Interviewer: Which surface does the binder cover? Our target is the ovarian tumor domain-containing deubiquitinating enzyme 7 of Frankliniella fusca, possibly just one domain of it.

The target sequence is: MSLCDQLPQYQEIEPIVTKKKPLQPPKIVSDVEADGNCWFRALSHVLFGDEDSHVTVRRVVTKYMRESVQQEVRGYAGENYFDTWKMEEDGTWATDAEILATACLLRTDIFVFTRSANGPWMWHLFKSTSLKKKGRPVKRNNKSLYFYHHNLNHYMVVHDVY

The starting minibinder, 76 residues long, is: MDEDDFLDEEDLEELQSEFGLDILDELLDSDPDEAVEFYFSIVRSLRKKYRSGKISRSRKISLLEALFRFFASRLQ

The predicted pose of the binder on its target:
């Protein structure tokens, strides 16, 4: 399946191409400033063609999580997740909950190349339907976004794999 | 329409005039997956306008941010 007919070619933001074989490691990436905003900067790069809109991305994602899918986020991340939640604040590091919420907000699956401390590097899928109560089917030609969890502390945009 | 939409009023009017946010809004109600495709088609169009020099970088960002807020608020 061809990736990213929904995104422009790499000269701005390249479509991600899914191969028929197992998905290979990241090859072509775009970096963003390495700070506590890096998830939102990477997402801004994908959506807007530059990372400068990360404040707006953070605001929109956090509003969605608190107002539209709060109970579902609590089911995913724990009942008390929002009690100490500072995700609206600049510099607060995104968690898996924000990545999953982004996938659901955009109705777009998100793959992150990452690993556990003792595991191999592999692509982890954040499904666009995970926070929705009923399995509303994703269309056959659904596009996906791909990110690299560099050093397990920084997100980069992936444009192509080996 | 929420408070963020009032902040974006001029940008949303331009987006409506050029691309048809009412079409996007109708799709969000009737076929959300198609709405997502339409949203990204608008994104691609604005970025193409920037690459061709028809709008400035700041204008591109302003319109794309207004579009993103509009889309996200209604994707429910």
């Amino acid at each position: 399946m061809s990736l990213c007919d929904q995104l422009p070619q790499y000269q701005e933001i390249e479509p991600i191409v899914t191969k028929k074989k197992p998905l290979q490691p990241p090859k072509i990436v775009s970096d963003v400033e390495a700070d506590g905003n890096c998830w939102f900067r990477a997402l801004s790069h994908v959506l807007f063609g530059d990372e400068d809109s990360h404040v707006t991305v953070r605001r929109v994602v956090t509003k969605y999580m608190r107002e539209s899918v709060q109970q579902e986020v609590r089911g995913y991340a724990g009942e008390n997740y929002f009690d100490t939640w500072k995700m609206e604040e600049d510099g607060t590091w995104a968690t898996d909950a924000e990545i999953l919420a982004t996938a659901c907000l955009l109705r777009t699956d998100i793959f992150v190349f990452t690993r556990s401390a003792n595991g191999p590097w592999m692509w982890h899928l954040f499904k666009s339907t995970s926070l929705k109560k009923k399995g509303r089917p994703v269309k056959r030609n659904n596009k996906s976004l791909y990110f690299y969890h560099h050093n397990l502390n920084h997100y980069m945009v992936v444009h192509d794999v080996y | 329409m929420d408070e963020d939409d009032f902040l974006d009023e001029e940008d949303l009017e331009e987006l409506q005039s050029e691309f048809g946010l009412d079409i996007l809004d109708e799709l969000l109600d009737s076929d959300p997956d198609e709405a997502v495709e339409f949203y990204f088609s608008i994104v691609r169009s604005l970025r193409k306008k920037y690459r061709s020099g028809k709008i400035s970088r700041s204008r591109k960002i302003s319109l794309l941010e207004a579009l993103f807020r509009f889309f996200a608020s209604r994707l429910q």

Designer: It covers a hydrophobic patch formed by the target's helical residues L47, F48, V60 and L105, bordered by acidic D50 and D52 and basic R59, K63 and R107. All structures and binding outcomes here come from computation, not experiment. Each step is compared with the reference, the best design so far.

Interviewer: What comes of the first swap, R to H at position 69?

Designer: The modelled interface deteriorates. The binder's R69, in helix 4, only grazes target T56 and V60, yet with histidine there is no reliable pose. Such light contacts don't explain the loss.

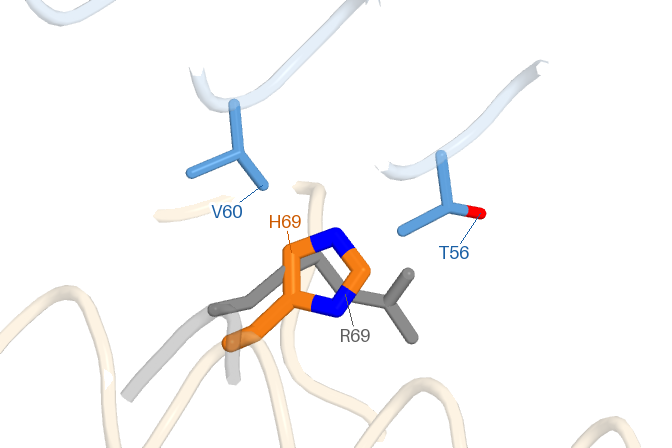
R to H at position 69 near target T56 and V60, with the old side chain gray, the new one orange and target residues blue. Each close-up shows one of several predicted models, with close polar atoms joined by dashes; the description keeps to bonds found in a majority of the models.

Interviewer: And R to Q at position 44 with R to I at position 69?

Designer: That scores above the start and becomes the reference. Isoleucine packs against target T56, and binder F6 gains contact with target R59. Position 44, in helix 3, holds no lasting contact either way. Better nonpolar packing may help, but the swaps aren't separated.

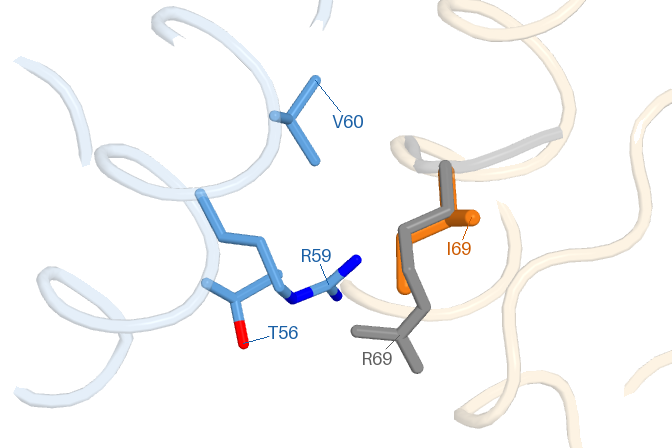
R to I at position 69, with target T56, R59 and V60.

Interviewer: Next come P to H at position 32, R to M at position 47 and F to L at position 68.

Designer: By the model, this is less likely to bind, and the pose shifts. H32 adds a hydrogen bond to target R107, but M47 cannot keep arginine's bond to the target's V46 backbone. The smaller L68 retains target F48 and V60 while losing L47 and V57, so it may underfill the patch.

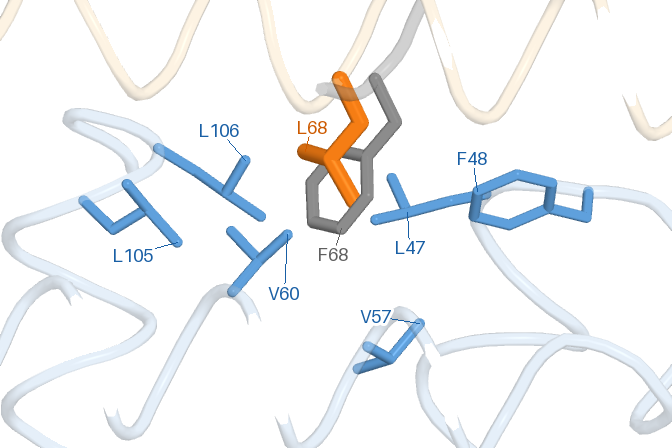
F to L at position 68, with target L47, F48, V57 and V60.

Interviewer: What about E to L at position 37 and E to N at position 65?

Designer: The pair is predicted to be deleterious. Leucine loses glutamate's faint touch on target N141 and N142. The shorter N65 still hydrogen-bonds to target S53 and T56 but stops packing against S53. The pose also moves, so blame is hard to place.

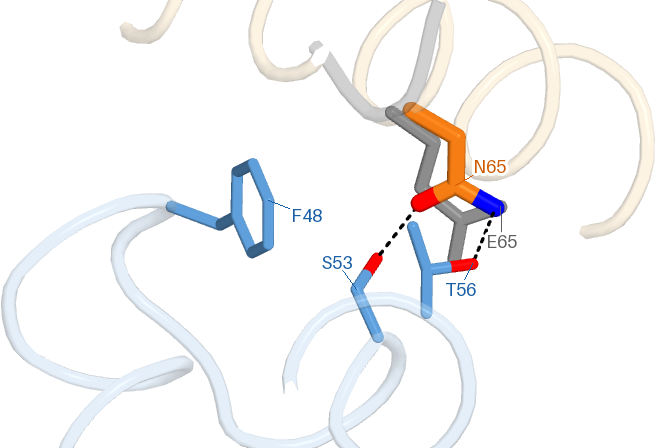
E to N at position 65, with target F48, S53 and T56.

Interviewer: Suppose we take E to F at position 3, D to S at position 33 and I to Y at position 69.

Designer: The modelled interface improves, and all three carry forward in a shifted pose. F3, in the binder's opening loop, lies against target V60 and K63, where glutamate held nothing. S33 gives up a salt bridge with target R107 and hydrogen-bonds to N142. Y69 covers target T56 and V60 and hydrogen-bonds to R59. Aromatic rings plausibly suit this partly greasy surface, though the credit is shared.

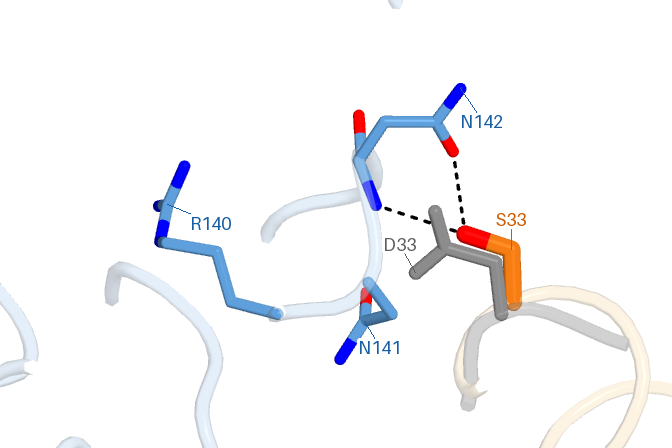
D to S at position 33 near target R140, N141 and N142, with the old binder laid onto the new pose.

Interviewer: How do I to Y at position 61 and L to W at position 75 fare?

Designer: They score far below the reference, with no dependable pose. Binder I61 rests on target D52, while L75 packs against target L106 and R107. Either larger ring might crowd its site.

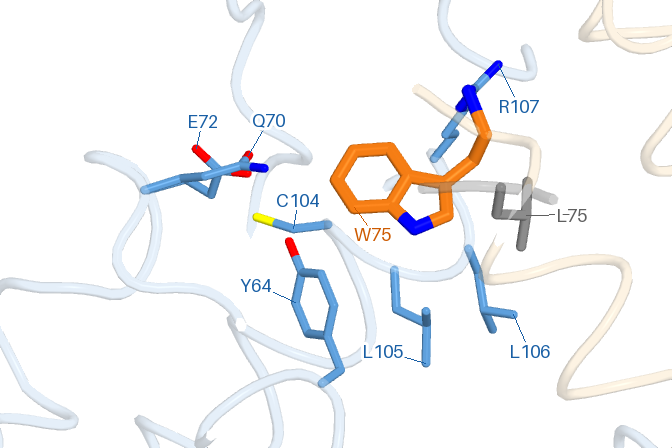
L to W at position 75, with target L105, L106 and R107.

Interviewer: And A to V at position 72, alone?

Designer: It is predicted to be beneficial, so the reference takes it. Alanine, in helix 4, hardly reaches target V60 and L105, whereas valine packs against L105, although binder Q76 stops doing so. The extra methyl groups probably fill a small hydrophobic gap.

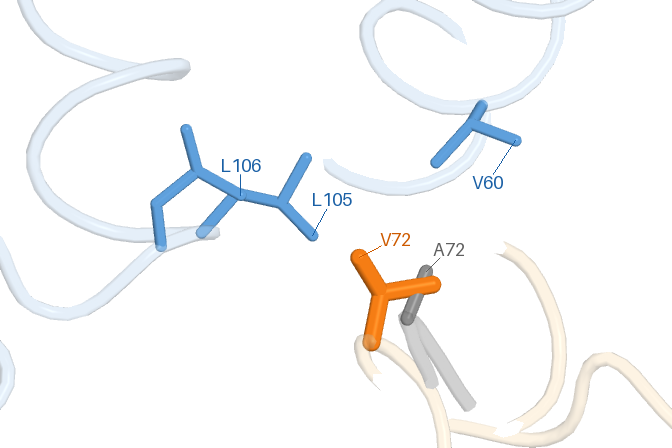
A to V at position 72, with target V60, L105 and L106.

Interviewer: What happens with F to M at position 3 and D to G at position 29?

Designer: The pair is predicted to be neutral, and the reference stands. Methionine covers target V60 and K63 as phenylalanine does, suggesting that a ring is optional there. Glycine, in helix 2, drops a salt bridge with target K133 at no evident net cost.

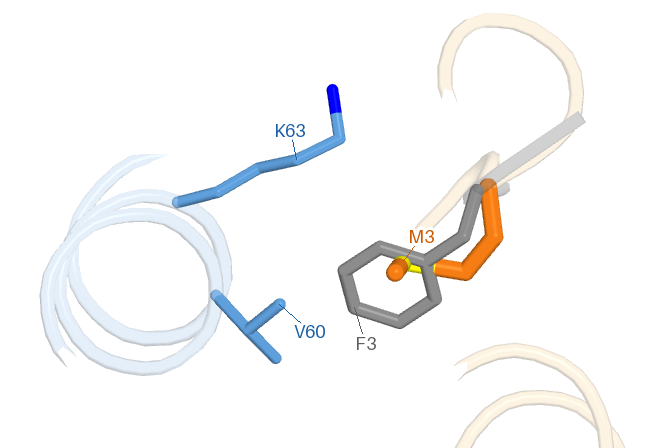
F to M at position 3, with target V60 and K63.

Interviewer: Now R to N at position 51, L to P at position 64 and F to K at position 68.

Designer: The modelled interface deteriorates sharply, leaving no trustworthy pose. Binder R51 is marginal, but L64 and F68 both sit on target F48, with F68 also covering L47 and V60. Proline may disrupt helix 4, and lysine would bring a charge into the hydrophobic patch.

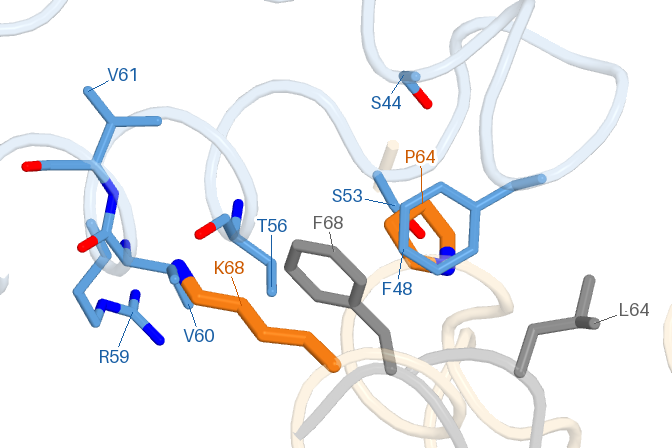
F to K at position 68 and L to P at position 64, laid onto the earlier pose, with target F48, T56 and V60.

Interviewer: How about V to Y at position 36 and Q to R at position 44?

Designer: This design is more likely to bind, by the model, and becomes the reference. Tyrosine keeps valine's packing against target Y10 and N141, loses K143, and adds a hydrogen bond to the L106 backbone. The restored R44 has no stable partner, so tyrosine is the likelier contributor, though it isn't tested alone.

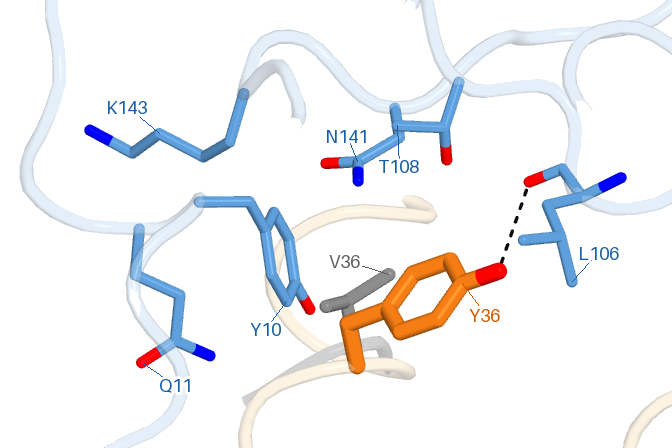
V to Y at position 36, with target Y10, L106, N141 and K143.

Interviewer: Then F to V at position 40 with R to H at position 47?

Designer: That scores below the reference. V40 still touches target Y10 but no longer reaches L47. H47 keeps a hydrogen bond to the target's F48 backbone but loses arginine's salt bridges with D5 and D50. Histidine is shorter and mostly uncharged, probably a poorer match for those acids.

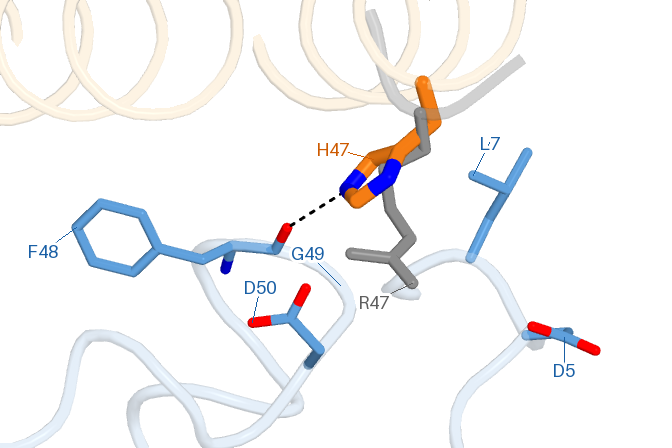
R to H at position 47, with target D5, F48, G49 and D50.

Interviewer: What of S to L at position 33, R to Y at position 51 and L to D at position 75?

Designer: The modelled interface deteriorates, despite new contacts. L33 packs against target K143, and Y51, where arginine held nothing, meets target L7, P8 and Q9. D75 forms a salt bridge with target K133 but abandons L106 and R107, a loss that may outweigh those gains.

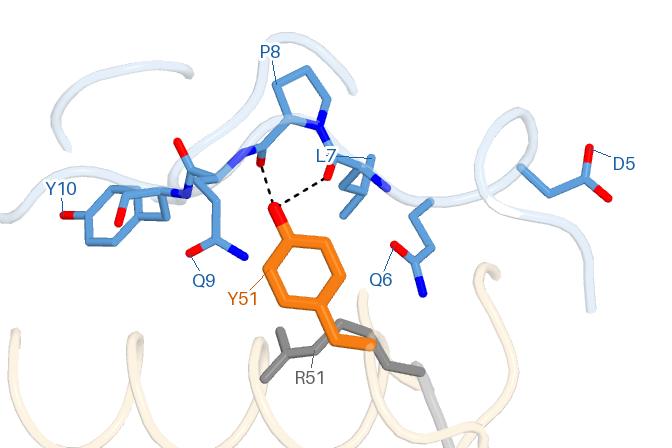
R to Y at position 51, with target L7, P8 and Q9.

Interviewer: And I to T at position 61?

Designer: It scores level with the reference, which stays. Isoleucine packs against target D52, whereas threonine only brushes D52 and S53. That contact on the polar rim seems to matter little.

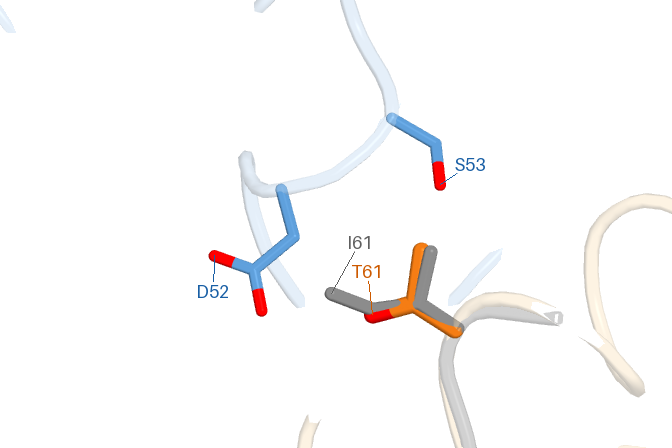
I to T at position 61, with target D52 and S53.

Interviewer: Consider S to R at position 33, E to P at position 37 and R to I at position 57.

Designer: Together they are predicted to be deleterious. R33 packs against target N142, which serine only skims, and position 37 stays out of contact. I57 forfeits the salt bridge with target D52. That loss, or proline straining helix 3, could be responsible.

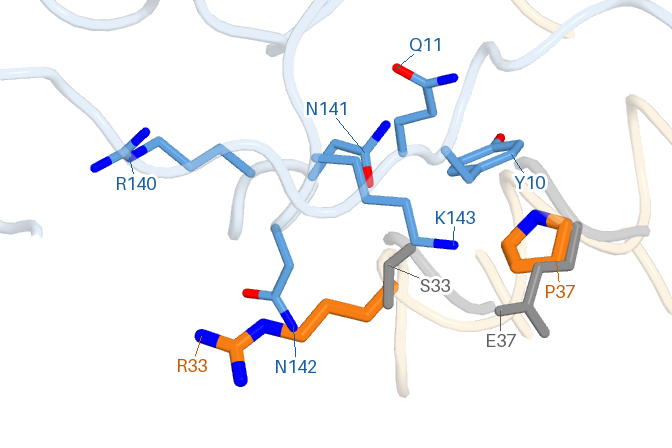
S to R at position 33 and E to P at position 37, with target N141, N142 and K143.

Interviewer: What does L to D at position 75 do by itself?

Designer: It makes binding less likely, by the model. Leucine packs against target L106 and R107, with a backbone hydrogen bond to R107, while aspartate scarcely meets R107. The site appears to favor nonpolar packing, despite the nearby positive charge.

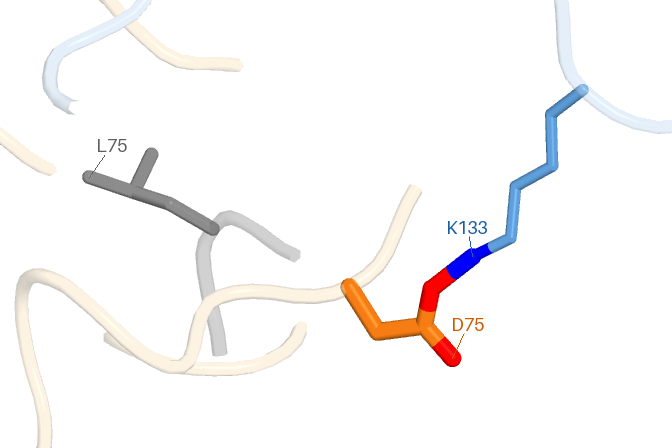
L to D at position 75 with target K133, the old binder laid onto the new pose.

Interviewer: And L to Q at position 28 with Y to H at position 69?

Designer: They score below the reference. Q28 loses only fleeting contact with target R107 and K139. H69 loses tyrosine's hydrogen bond to target R59 and most of its packing against T56 and V60. Histidine also fares poorly here in the first step, making it the likelier cause.

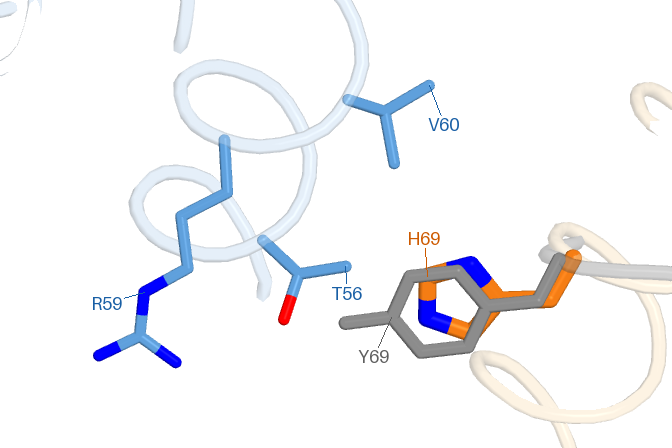
Y to H at position 69, with target T56, R59 and V60.

Interviewer: So which design is best overall?

Designer: The reference from step ten, whose modelled interface is confident and scores far above the start. It carries F3, S33, Y36, Y69 and V72, with position 44 back to arginine.

Its sequence is: MDFDDFLDEEDLEELQSEFGLDILDELLDSDPSEAYEFYFSIVRSLRKKYRSGKISRSRKISLLEALFYFFVSRLQ

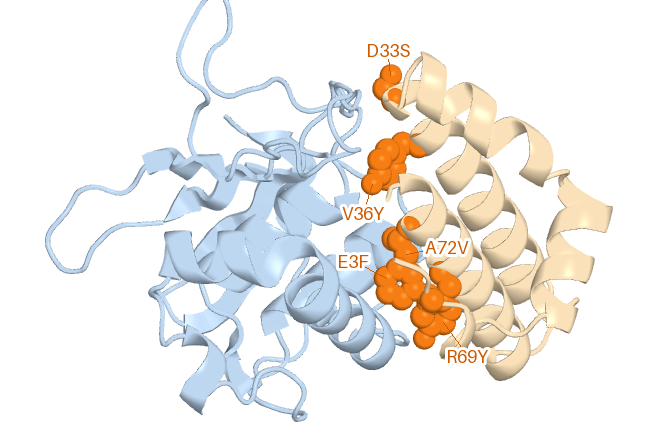
The final complex, with the target pale blue, the binder pale orange and side chains that differ from the start as orange spheres.

Interviewer: What does this target want from a binder?

Designer: The predictions favor hydrophobic side chains at binder F40, L64 and F68, over target L47 and F48, with leucine at position 75 against L106 and R107. Valine is preferred to alanine at position 72, although its L105 contact comes and goes. Phenylalanine or methionine suits position 3, and tyrosines at positions 36 and 69 combine packing with hydrogen bonds.

Around the rim, they favor positive binder residues R47, R57 and K60 facing the target's acidic D5, D50 and D52, and E65 bonding to target S53 and T56.

The clearest things to avoid are histidine at position 69 and aspartate at position 75, each tested alone. Evidence from combined swaps also argues against shrinking or charging the hydrophobic core, putting proline in the contacting helices, adding large rings at positions 61 and 75 together, and removing the arginines that meet the acidic rim.